# Side chains at the interface between an antibody Fv and HigB

## The starting design

The starting design is an antibody Fv modelled against the endoribonuclease HigB from Cyanophyceae. All structures and binding effects described here are computed, not measured.

Target: MIQTFKSKALQNLFRENFNKGVPANLEKKIRIRLEVIDSALIVDDIRLPGYDLHELKGDRKGTWSIKVSGTWRITFKFEDGDAYDVNLEDYH

Starting design: VH: EVQLVESGGGLVQPGRSLRLSCTASGFDFSKYEMDWVRQAPGKGLEWVAEILKAGGFIHTEYAESVKGRFTISRDDSKSIVYLQMNSLRTEDTALYYCTRLTEIRNSDGDTADAYVWGKGTTVTVSS VL: DIQMTQSPSSVSASVGDRVTITCRASQSIDTELNWYQQKPGKAPKLLIYKASNLESGVPSRFSGSGSGTDFTLTISSLQPEDFASYFCQQDEGNIITFGGGTKVEME

Predicted complex (target, then binder):
Amino acid sequence: MIQTFKSKALQNLFRENFNKGVPANLEKKIRIRLEVIDSALIVDDIRLPGYDLHELKGDRKGTWSIKVSGTWRITFKFEDGDAYDVNLEDYH
Amino acid sequence: EVQLVESGGGLVQPGRSLRLSCTASGFDFSKYEMDWVRQAPGKGLEWVAEILKAGGFIHTEYAESVKGRFTISRDDSKSIVYLQMNSLRTEDTALYYCTRLTEIRNSDGDTADAYVWGKGTTVTVSS
Amino acid sequence: DIQMTQSPSSVSASVGDRVTITCRASQSIDTELNWYQQKPGKAPKLLIYKASNLESGVPSRFSGSGSGTDFTLTISSLQPEDFASYFCQQDEGNIITFGGGTKVEME
């Protein structure tokens, strides 16, 4: 289950169904990905085609990333079936 | 290898129902989004419906032209995706493709999503 | 939803011709565009993914270019087996959409 968000925009989208601060053309994709993260029991449950699930390196070790679009990613920490610090990142 | 085989097409009158099936083989069916895409005679491709299942989460979506009339579903134990088509109209006449959304990765590690296509099944709605 | 406008709707060409097909997106899709070939009575076949990457087994006479809203598929020297319909497809937005298609016909 998702326990915490780093992104207020993602928290509003997932908890309150309020899409301020989320790119309109990606809202549905992001919501679906948050639902997948929320339902995962192990991190490998998030390893779906097109998600490009991987752990970040270096200073960000322990943080996972999935693809939303060409440059947009959702990042999170995952422990014992729970997700933390869920964030939306633009990798321009 | 990867195969998608559609069945259940045929000739039906307007207002009737038809159920399409797509049997998948050669891959881990439960890990993939499955879609229906149709092509009217002499026309372009139109996305119809999608179904994604991840753990206990199920997502379905429909094109506006079929919403409320068509229902997509899947049976992961049988590796089958269905399209229940109700209240059929003449404009639903098309070749219906079952498709799998597939990640393609280039040598730089960049990814893209593309369809793998079945052979299609023909639906003709005519009085 | 992101609309894809594809042109021309058809082109008459001869073997050896250079053929150019364009797709325009109603909003930026970065490079998230695929090109498919479809021969009569057959399912579409992937040619180009992510605007410019050639799918395995696709001849090098096919190339793709573009980013943002404007994309081009080029066949540098048309061969007899290239007479077919061609479609673009975007996967950046919430739903997948296709261009209207281009039929490449023998002159």
């Amino acid at each position: 289950m998702i326990q915490t968000f780093k992104s207020k925009a993602l928290q509003n989208l997932f908890r309150e169904n309020f899409n301020k601060g989320v790119p309109a053309n990606l809202e549905k994709k992001i919501r679906i990905r948050l639902e997948v993260i929320d339902s995962a029991l192990i991190v490998d449950d998030i390893r779906l085609p097109g998600y490009d699930l991987h752990e970040l390196k270096g200073d960000r070790k322990g943080t996972w990333s999935i693809k939303v679009s060409g440059t947009w990613r959702i990042t999170f920490k995952f422990e014992d079936g729970d997700a933390y610090d869920v964030n939306l990142e633009d990798y321009h | 290898e990867v195969q998608l085989v559609e069945s259940g097409g045929g000739l039906v009158q307007p207002g009737r129902s038809l159920r399409l099936s797509c049997t998948a083989s050669g891959f881990d069916f439960s890990k993939y989004e499955m879609d229906w895409v149709r092509q009217a005679p002499g026309k372009g491709l139109e996305w119809v419906a999608e179904i994604l299942k991840a753990g206990g989460f199920i997502h379905t979506e429909y094109a506006e032209s079929v919403k409320g009339r068509f229902t997509i579903s899947r049976d992961d134990s049988k590796s089958i995706v269905y399209l229940q088509m109700n209240s059929l109209r003449t404009e639903d006449t098309a070749l219906y493709y079952c498709t799998r959304l597939t990640e393609i990765r280039n040598s730089d590690g960049d990814t893209a999503d593309a369809y793998v296509w079945g052979k299609g099944t023909t639906v003709t709605v005519s009085s | 939803d992101i609309q894809m406008t594809q042109s021309p709707s058809s082109v008459s060409a001869s073997v050896g011709d250079r053929v150019t097909i364009t797709c325009r997106a109603s909003q930026s899709i970065d490079t998230e565009l695929n090109w498919y070939q479809q021969k009569p009575g057959k399912a579409p076949k992937l040619l180009i993914y992510k605007a410019s990457n050639l799918e395995s087994g696709v001849p090098s006479r096919f190339s793709g270019s573009g980013s943002g809203t404007d994309f081009t598929l080029t066949i540098s020297s048309l061969q007899p087996e290239d007479f077919a319909s061609y479609f673009c497809q975007q996967d950046e937005g919430n739903i997948i959409t296709f261009g209207g298609g281009t039929k490449v016909e023998m002159e």

Binder residues carry H: for the heavy chain or L: for the light chain, while target residues have no prefix. Numbering is sequential along each chain.

H:A54, H:F57 and H:H59 of CDR-H2 cover a largely hydrophobic patch around I32, V36 and L48. CDR-H3 lies across P49 and G50 and pairs H:R105 with D52. In the light chain, L:E32 forms a salt bridge with K67, and CDR-L3 reaches both the stretch from A24 to K29 and the turn at S69 and G70.

## CDR-L3 beside K29

What happens with N to L at position L:94? The asparagine hydrogen-bonds to the backbone of A24, K28 and K29, makes a backbone-to-backbone bond with N25, and rests against L26 and K28.

Result: Predicted binding is weaker. Leucine touches K28 and K29, but its side chain cannot hydrogen-bond, and its packing apparently fails to repay the lost bonds.

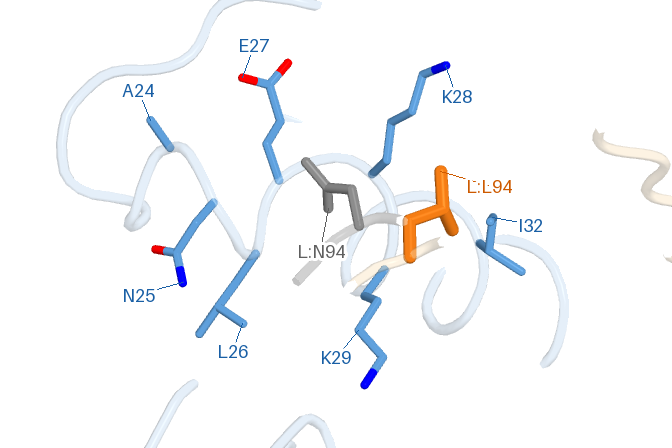
N to L at L:94 beside A24 through K29 and I32, with the old side chain gray, the new one orange and target residues blue. Only one of the repeated predictions is pictured each time, with dashes for its possible hydrogen bonds; some don't hold up in repeat predictions, and the text doesn't count them.

How does D to S at position L:91 fare? The aspartate bonds to K29 through its own backbone.

Result: The mutant comes out ahead in the prediction and becomes the current lead. Serine keeps that bond, and L:N94 gains one to the N25 backbone. A small, neutral side chain may let the loop settle better.

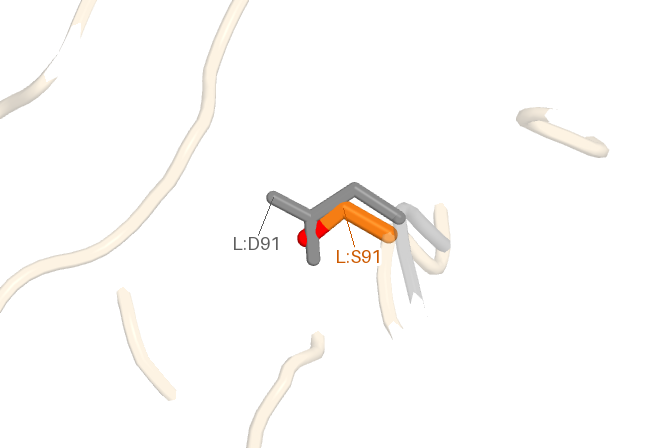
D to S at L:91, with no target residue near enough to be drawn.

What about N to D at position L:94? The asparagine now bonds to the backbone of A24, N25, E27, K28 and K29.

Result: Predicted binding is about the same, so asparagine stays. Aspartate loses the A24 bond but keeps those to E27, K28 and K29, probably because its similar shape presents oxygen to the same backbone NH groups.

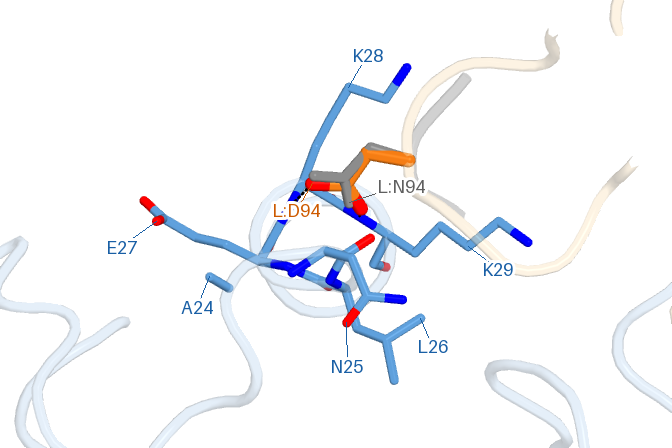
N to D at L:94, with A24 through K29.

## Around L48 and along the rim

What follows from combining L to A at position H:52, A to S at H:112 and G to A at L:93? H:L52 rests on L48, H:A112 grazes K67, and L:G93 grazes N25 and K29.

Result: The predicted loss is large. The mutant cannot be placed confidently on the target, so its contacts are unknown. Lost packing or a strained loop could contribute, but no single swap can be blamed.

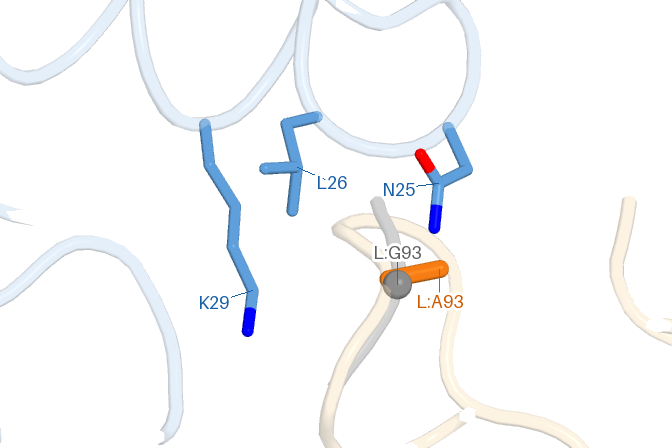
G to A at L:93, with N25, L26 and K29.

How does K to G at position H:31 compare with the current lead? The lysine only brushes L48 and P49.

Result: It comes out behind in the prediction. Glycine brushes the same residues, so the contacts do not explain the loss.

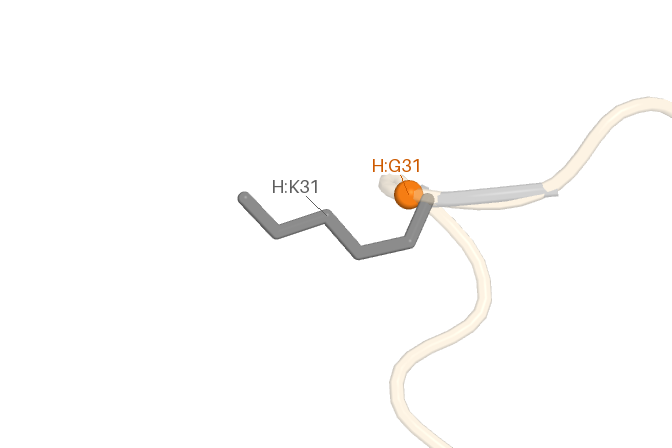
K to G at H:31, with no target residue in drawing range.

## Near S69 and D52

What does E to Y at position L:92 do? The glutamate touches S69, hydrogen-bonds to it and to the G70 backbone, and bonds to K29 through its own backbone.

Result: The modelled interface improves, and tyrosine joins L:S91 in the current lead. It lies against L26, S69 and G70, with its backbone bonding to K29 and S69. Nearby, L:Q27 gains a bond to N25 and L:E32 one to the G70 backbone, although L:N94 loses one to N25. The ring plausibly suits this spot because it reaches the nonpolar L26.

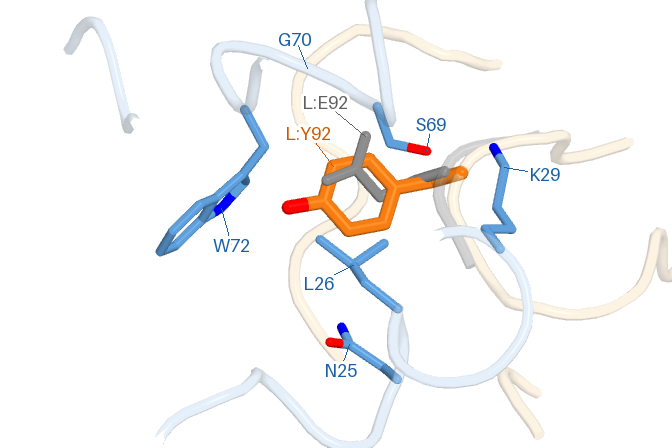
E to Y at L:92 among N25, L26, K29, S69, G70 and W72.

And R to Y at position H:105? The arginine forms a salt bridge with D52.

Result: Predicted binding weakens. Tyrosine finds no lasting contact with the target, which suggests that the acidic D52 is better served by a positive partner.

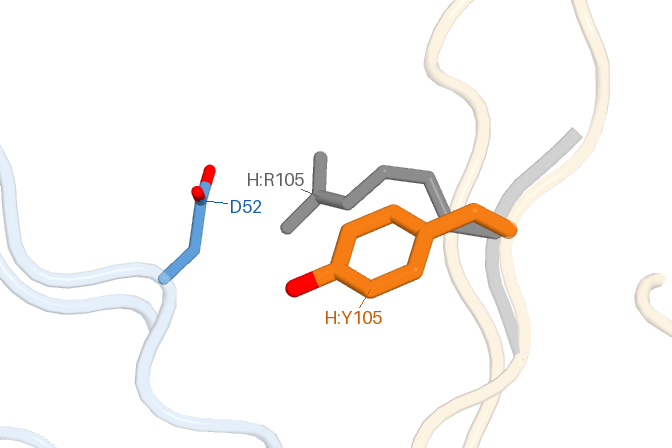
R to Y at H:105, with D52.

## CDR-H2 and CDR-L3 along the helix

What comes of A to T at position H:54, Q to H at L:27 and Y to R at L:92 together? H:A54 touches V36, L:Q27 bonds to N25, and L:Y92 covers L26, S69 and G70.

Result: The mutant falls far behind in the prediction, with no reliable binding arrangement. Threonine might crowd V36, or arginine might sit poorly near K29, but these effects cannot be separated.

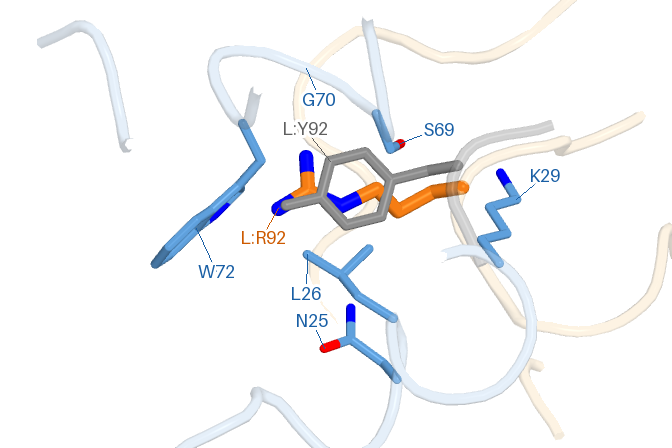
Y to R at L:92, with target residues including L26, K29, S69 and G70.

What if K to W at position H:31 accompanies F to H at H:57 and Y to Q at L:92? H:K31 skims L48 and P49, H:F57 lies on I32, E35 and V36, and L:Y92 contacts L26, S69 and G70.

Result: The modelled interface deteriorates sharply. Tryptophan gains contact with R47, L48 and P49, and glutamine bonds to S69 and G70 but leaves L26. Histidine only just reaches E35, while H:L52 and H:A54 lose L48 and V36. New polar contacts appear, including a salt bridge from H:E50 to K28, yet the combined loss of hydrophobic packing probably outweighs them.

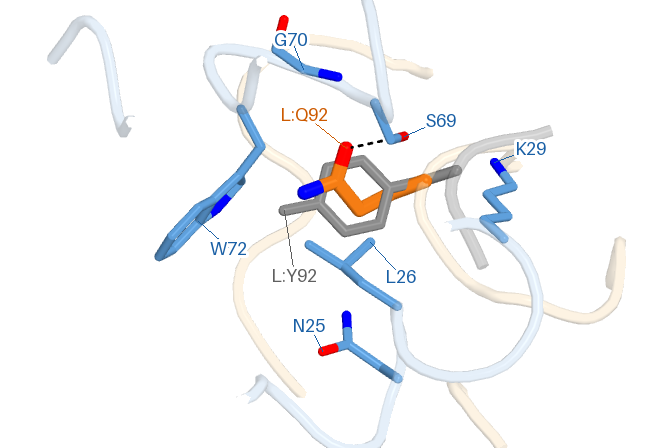
Y to Q at L:92, with N25, L26, K29, S69, G70 and W72.

How does L to W at position H:52 turn out? The leucine sits against L48.

Result: Predicted binding is much weaker. Tryptophan contacts I32 and V36 instead, and H:F57 loses both. The bulky ring seems to displace its neighbour from the helix.

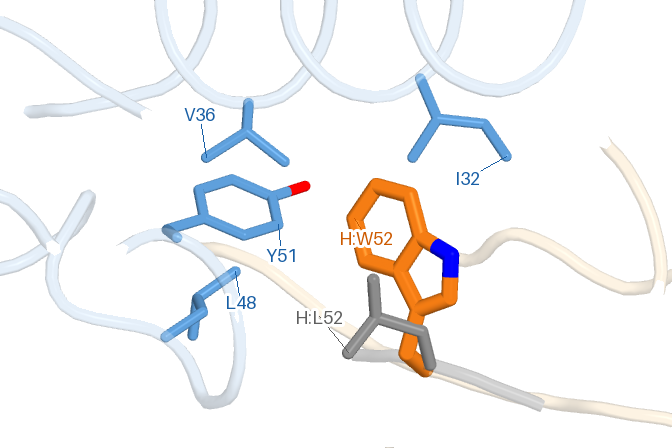
L to W at H:52, with I32, V36, L48 and Y51.

What is the effect of H to I at position H:59? The histidine leans on I32.

Result: This is a predicted loss. Isoleucine still meets I32, but H:F57 loses I32 and V36, and H:L52 loses L48. A branched side chain may disturb packing that the flat ring allows, despite being more hydrophobic.

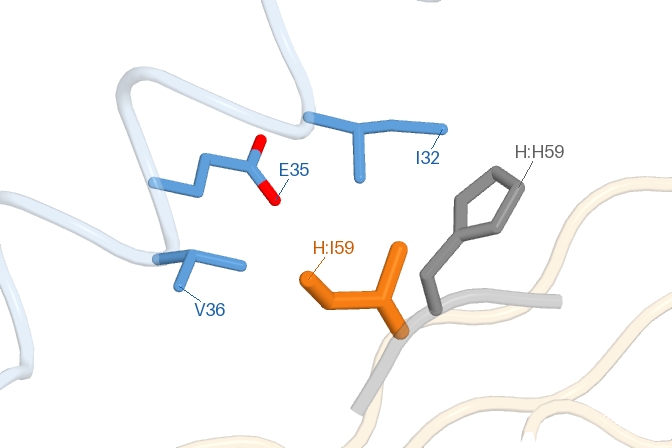
H to I at H:59, with I32, E35 and V36.

Where does G to Q at position L:93 rank? The glycine makes only glancing contact with N25 and K29.

Result: It comes out far behind in the prediction. Glutamine adds no firm contact, while L:Y92 loses G70 and L:N94 loses its bonds to A24 and N25. The loop may need glycine's small size or backbone freedom to position both neighbours.

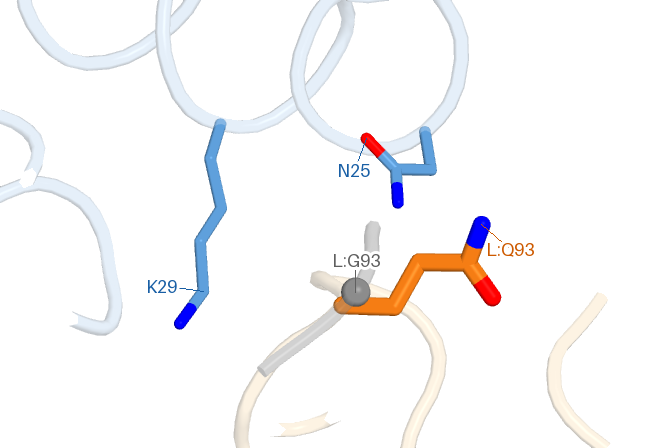
G to Q at L:93, with N25 and K29.

## Contact residues and their neighbours

What does E to Q at position H:33 change? The glutamate has no persistent target contact.

Result: The prediction is essentially level, and the current lead stands. Glutamine makes no persistent contact either, so this charge seems to matter little.

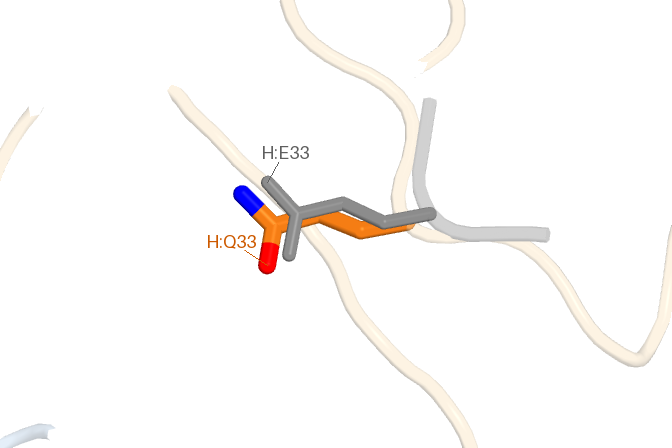
E to Q at H:33, with no target residue close enough to show.

How do F to M at position H:57, S to T at L:91 and Y to K at L:92 fare together? H:F57 covers I32, E35 and V36, the L:S91 backbone bonds to K29, and L:Y92 meets L26, S69 and G70.

Result: There is a large predicted loss. Threonine and lysine preserve the backbone bonds, but lysine rests only against L26. Methionine merely grazes E35, H:L52 shifts from L48 to I32, and H:A54 leaves V36. Removing both aromatic rings is a plausible cause, though neither swap is isolated.

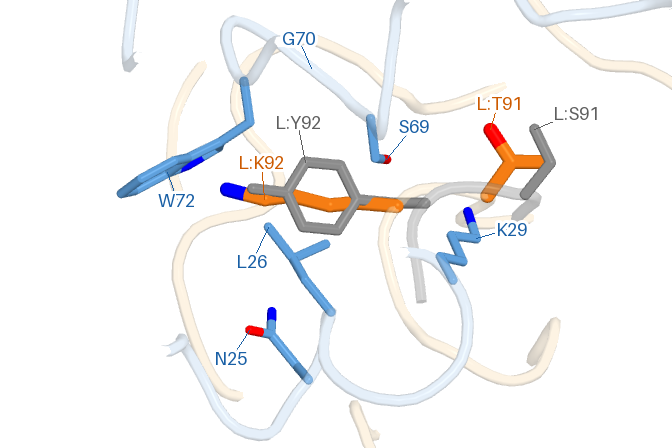
Y to K at L:92 and S to T at L:91, with target residues including L26, K29, S69 and G70.

What happens with E to Q at position H:33, N to Q at L:94 and I to M at L:96? H:E33 and L:I96 lack stable target contacts, whereas L:N94 touches L26 and K28 and bonds to the backbone of A24, N25 and E27 through K29.

Result: Predicted binding is stronger, and all three swaps enter the current lead. L:Q94 trades the hydrogen bonds for packing against K28, K29 and I32, while H:Q33 and L:M96 still lack stable contacts. H:T111 gains contact with D52, and L:Y92 exchanges G70 for N25. Reaching I32 may help, but the credit belongs to the combination: the H:33 swap is neutral alone, and the other two are not tested singly.

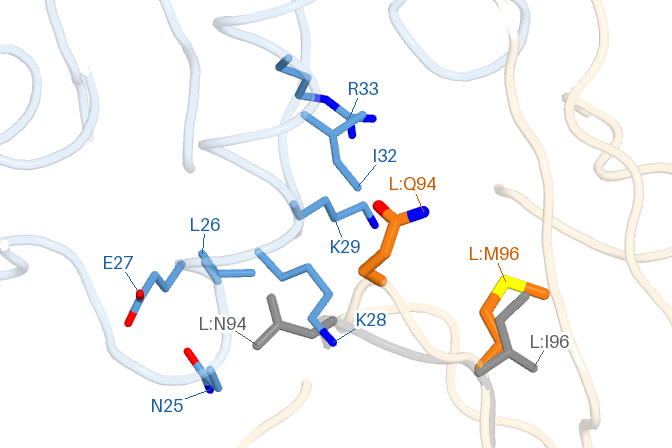
N to Q at L:94 and I to M at L:96, with N25 through K29, I32 and R33.

## The whole interface

The best design carries H:Q33, L:S91, L:Y92, L:Q94 and L:M96. It comes out far ahead of the start in the prediction, and its interface is modelled with confidence.

Final design: VH: EVQLVESGGGLVQPGRSLRLSCTASGFDFSKYQMDWVRQAPGKGLEWVAEILKAGGFIHTEYAESVKGRFTISRDDSKSIVYLQMNSLRTEDTALYYCTRLTEIRNSDGDTADAYVWGKGTTVTVSS VL: DIQMTQSPSSVSASVGDRVTITCRASQSIDTELNWYQQKPGKAPKLLIYKASNLESGVPSRFSGSGSGTDFTLTISSLQPEDFASYFCQQSYGQIMTFGGGTKVEME

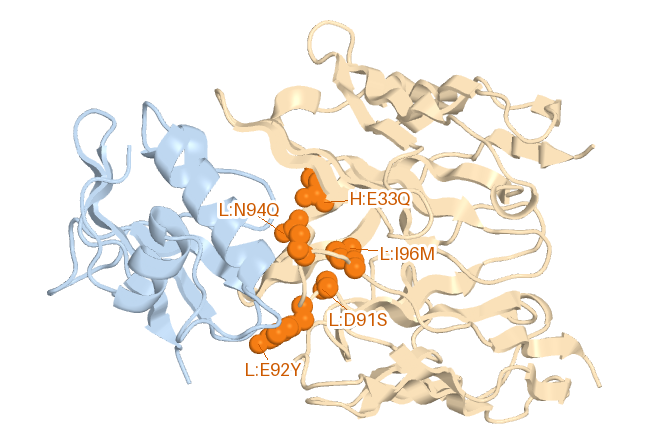
The final complex, with the target pale blue, the binder pale orange and side chains that differ from the start as orange spheres.

The predictions favor a closely fitted cover over I32, V36 and L48, made of leucine at H:52, alanine at H:54, phenylalanine at H:57 and histidine at H:59, although H:54 and H:57 are varied only in combinations. They also favor a positive side chain at H:105 opposite D52. In the final model, H:E61 and L:E32 supply acidic partners for K28 and K67.

In CDR-L3, the predictions prefer a small, neutral serine at L:91, an aromatic tyrosine at L:92 against L26 and S69, and glycine at L:93. Polar side chains fare best at L:94, where asparagine or aspartate bonds to the target backbone and glutamine, with its companion swaps, reaches I32.

The predictions argue against tryptophan at H:52, isoleucine at H:59, glycine at H:31, leucine at L:94, enlarging L:93, and giving up the D52 salt bridge or both aromatic rings. Added bulk or hydrophobicity is best avoided wherever it costs neighbouring residues their hold on the I32 and V36 patch.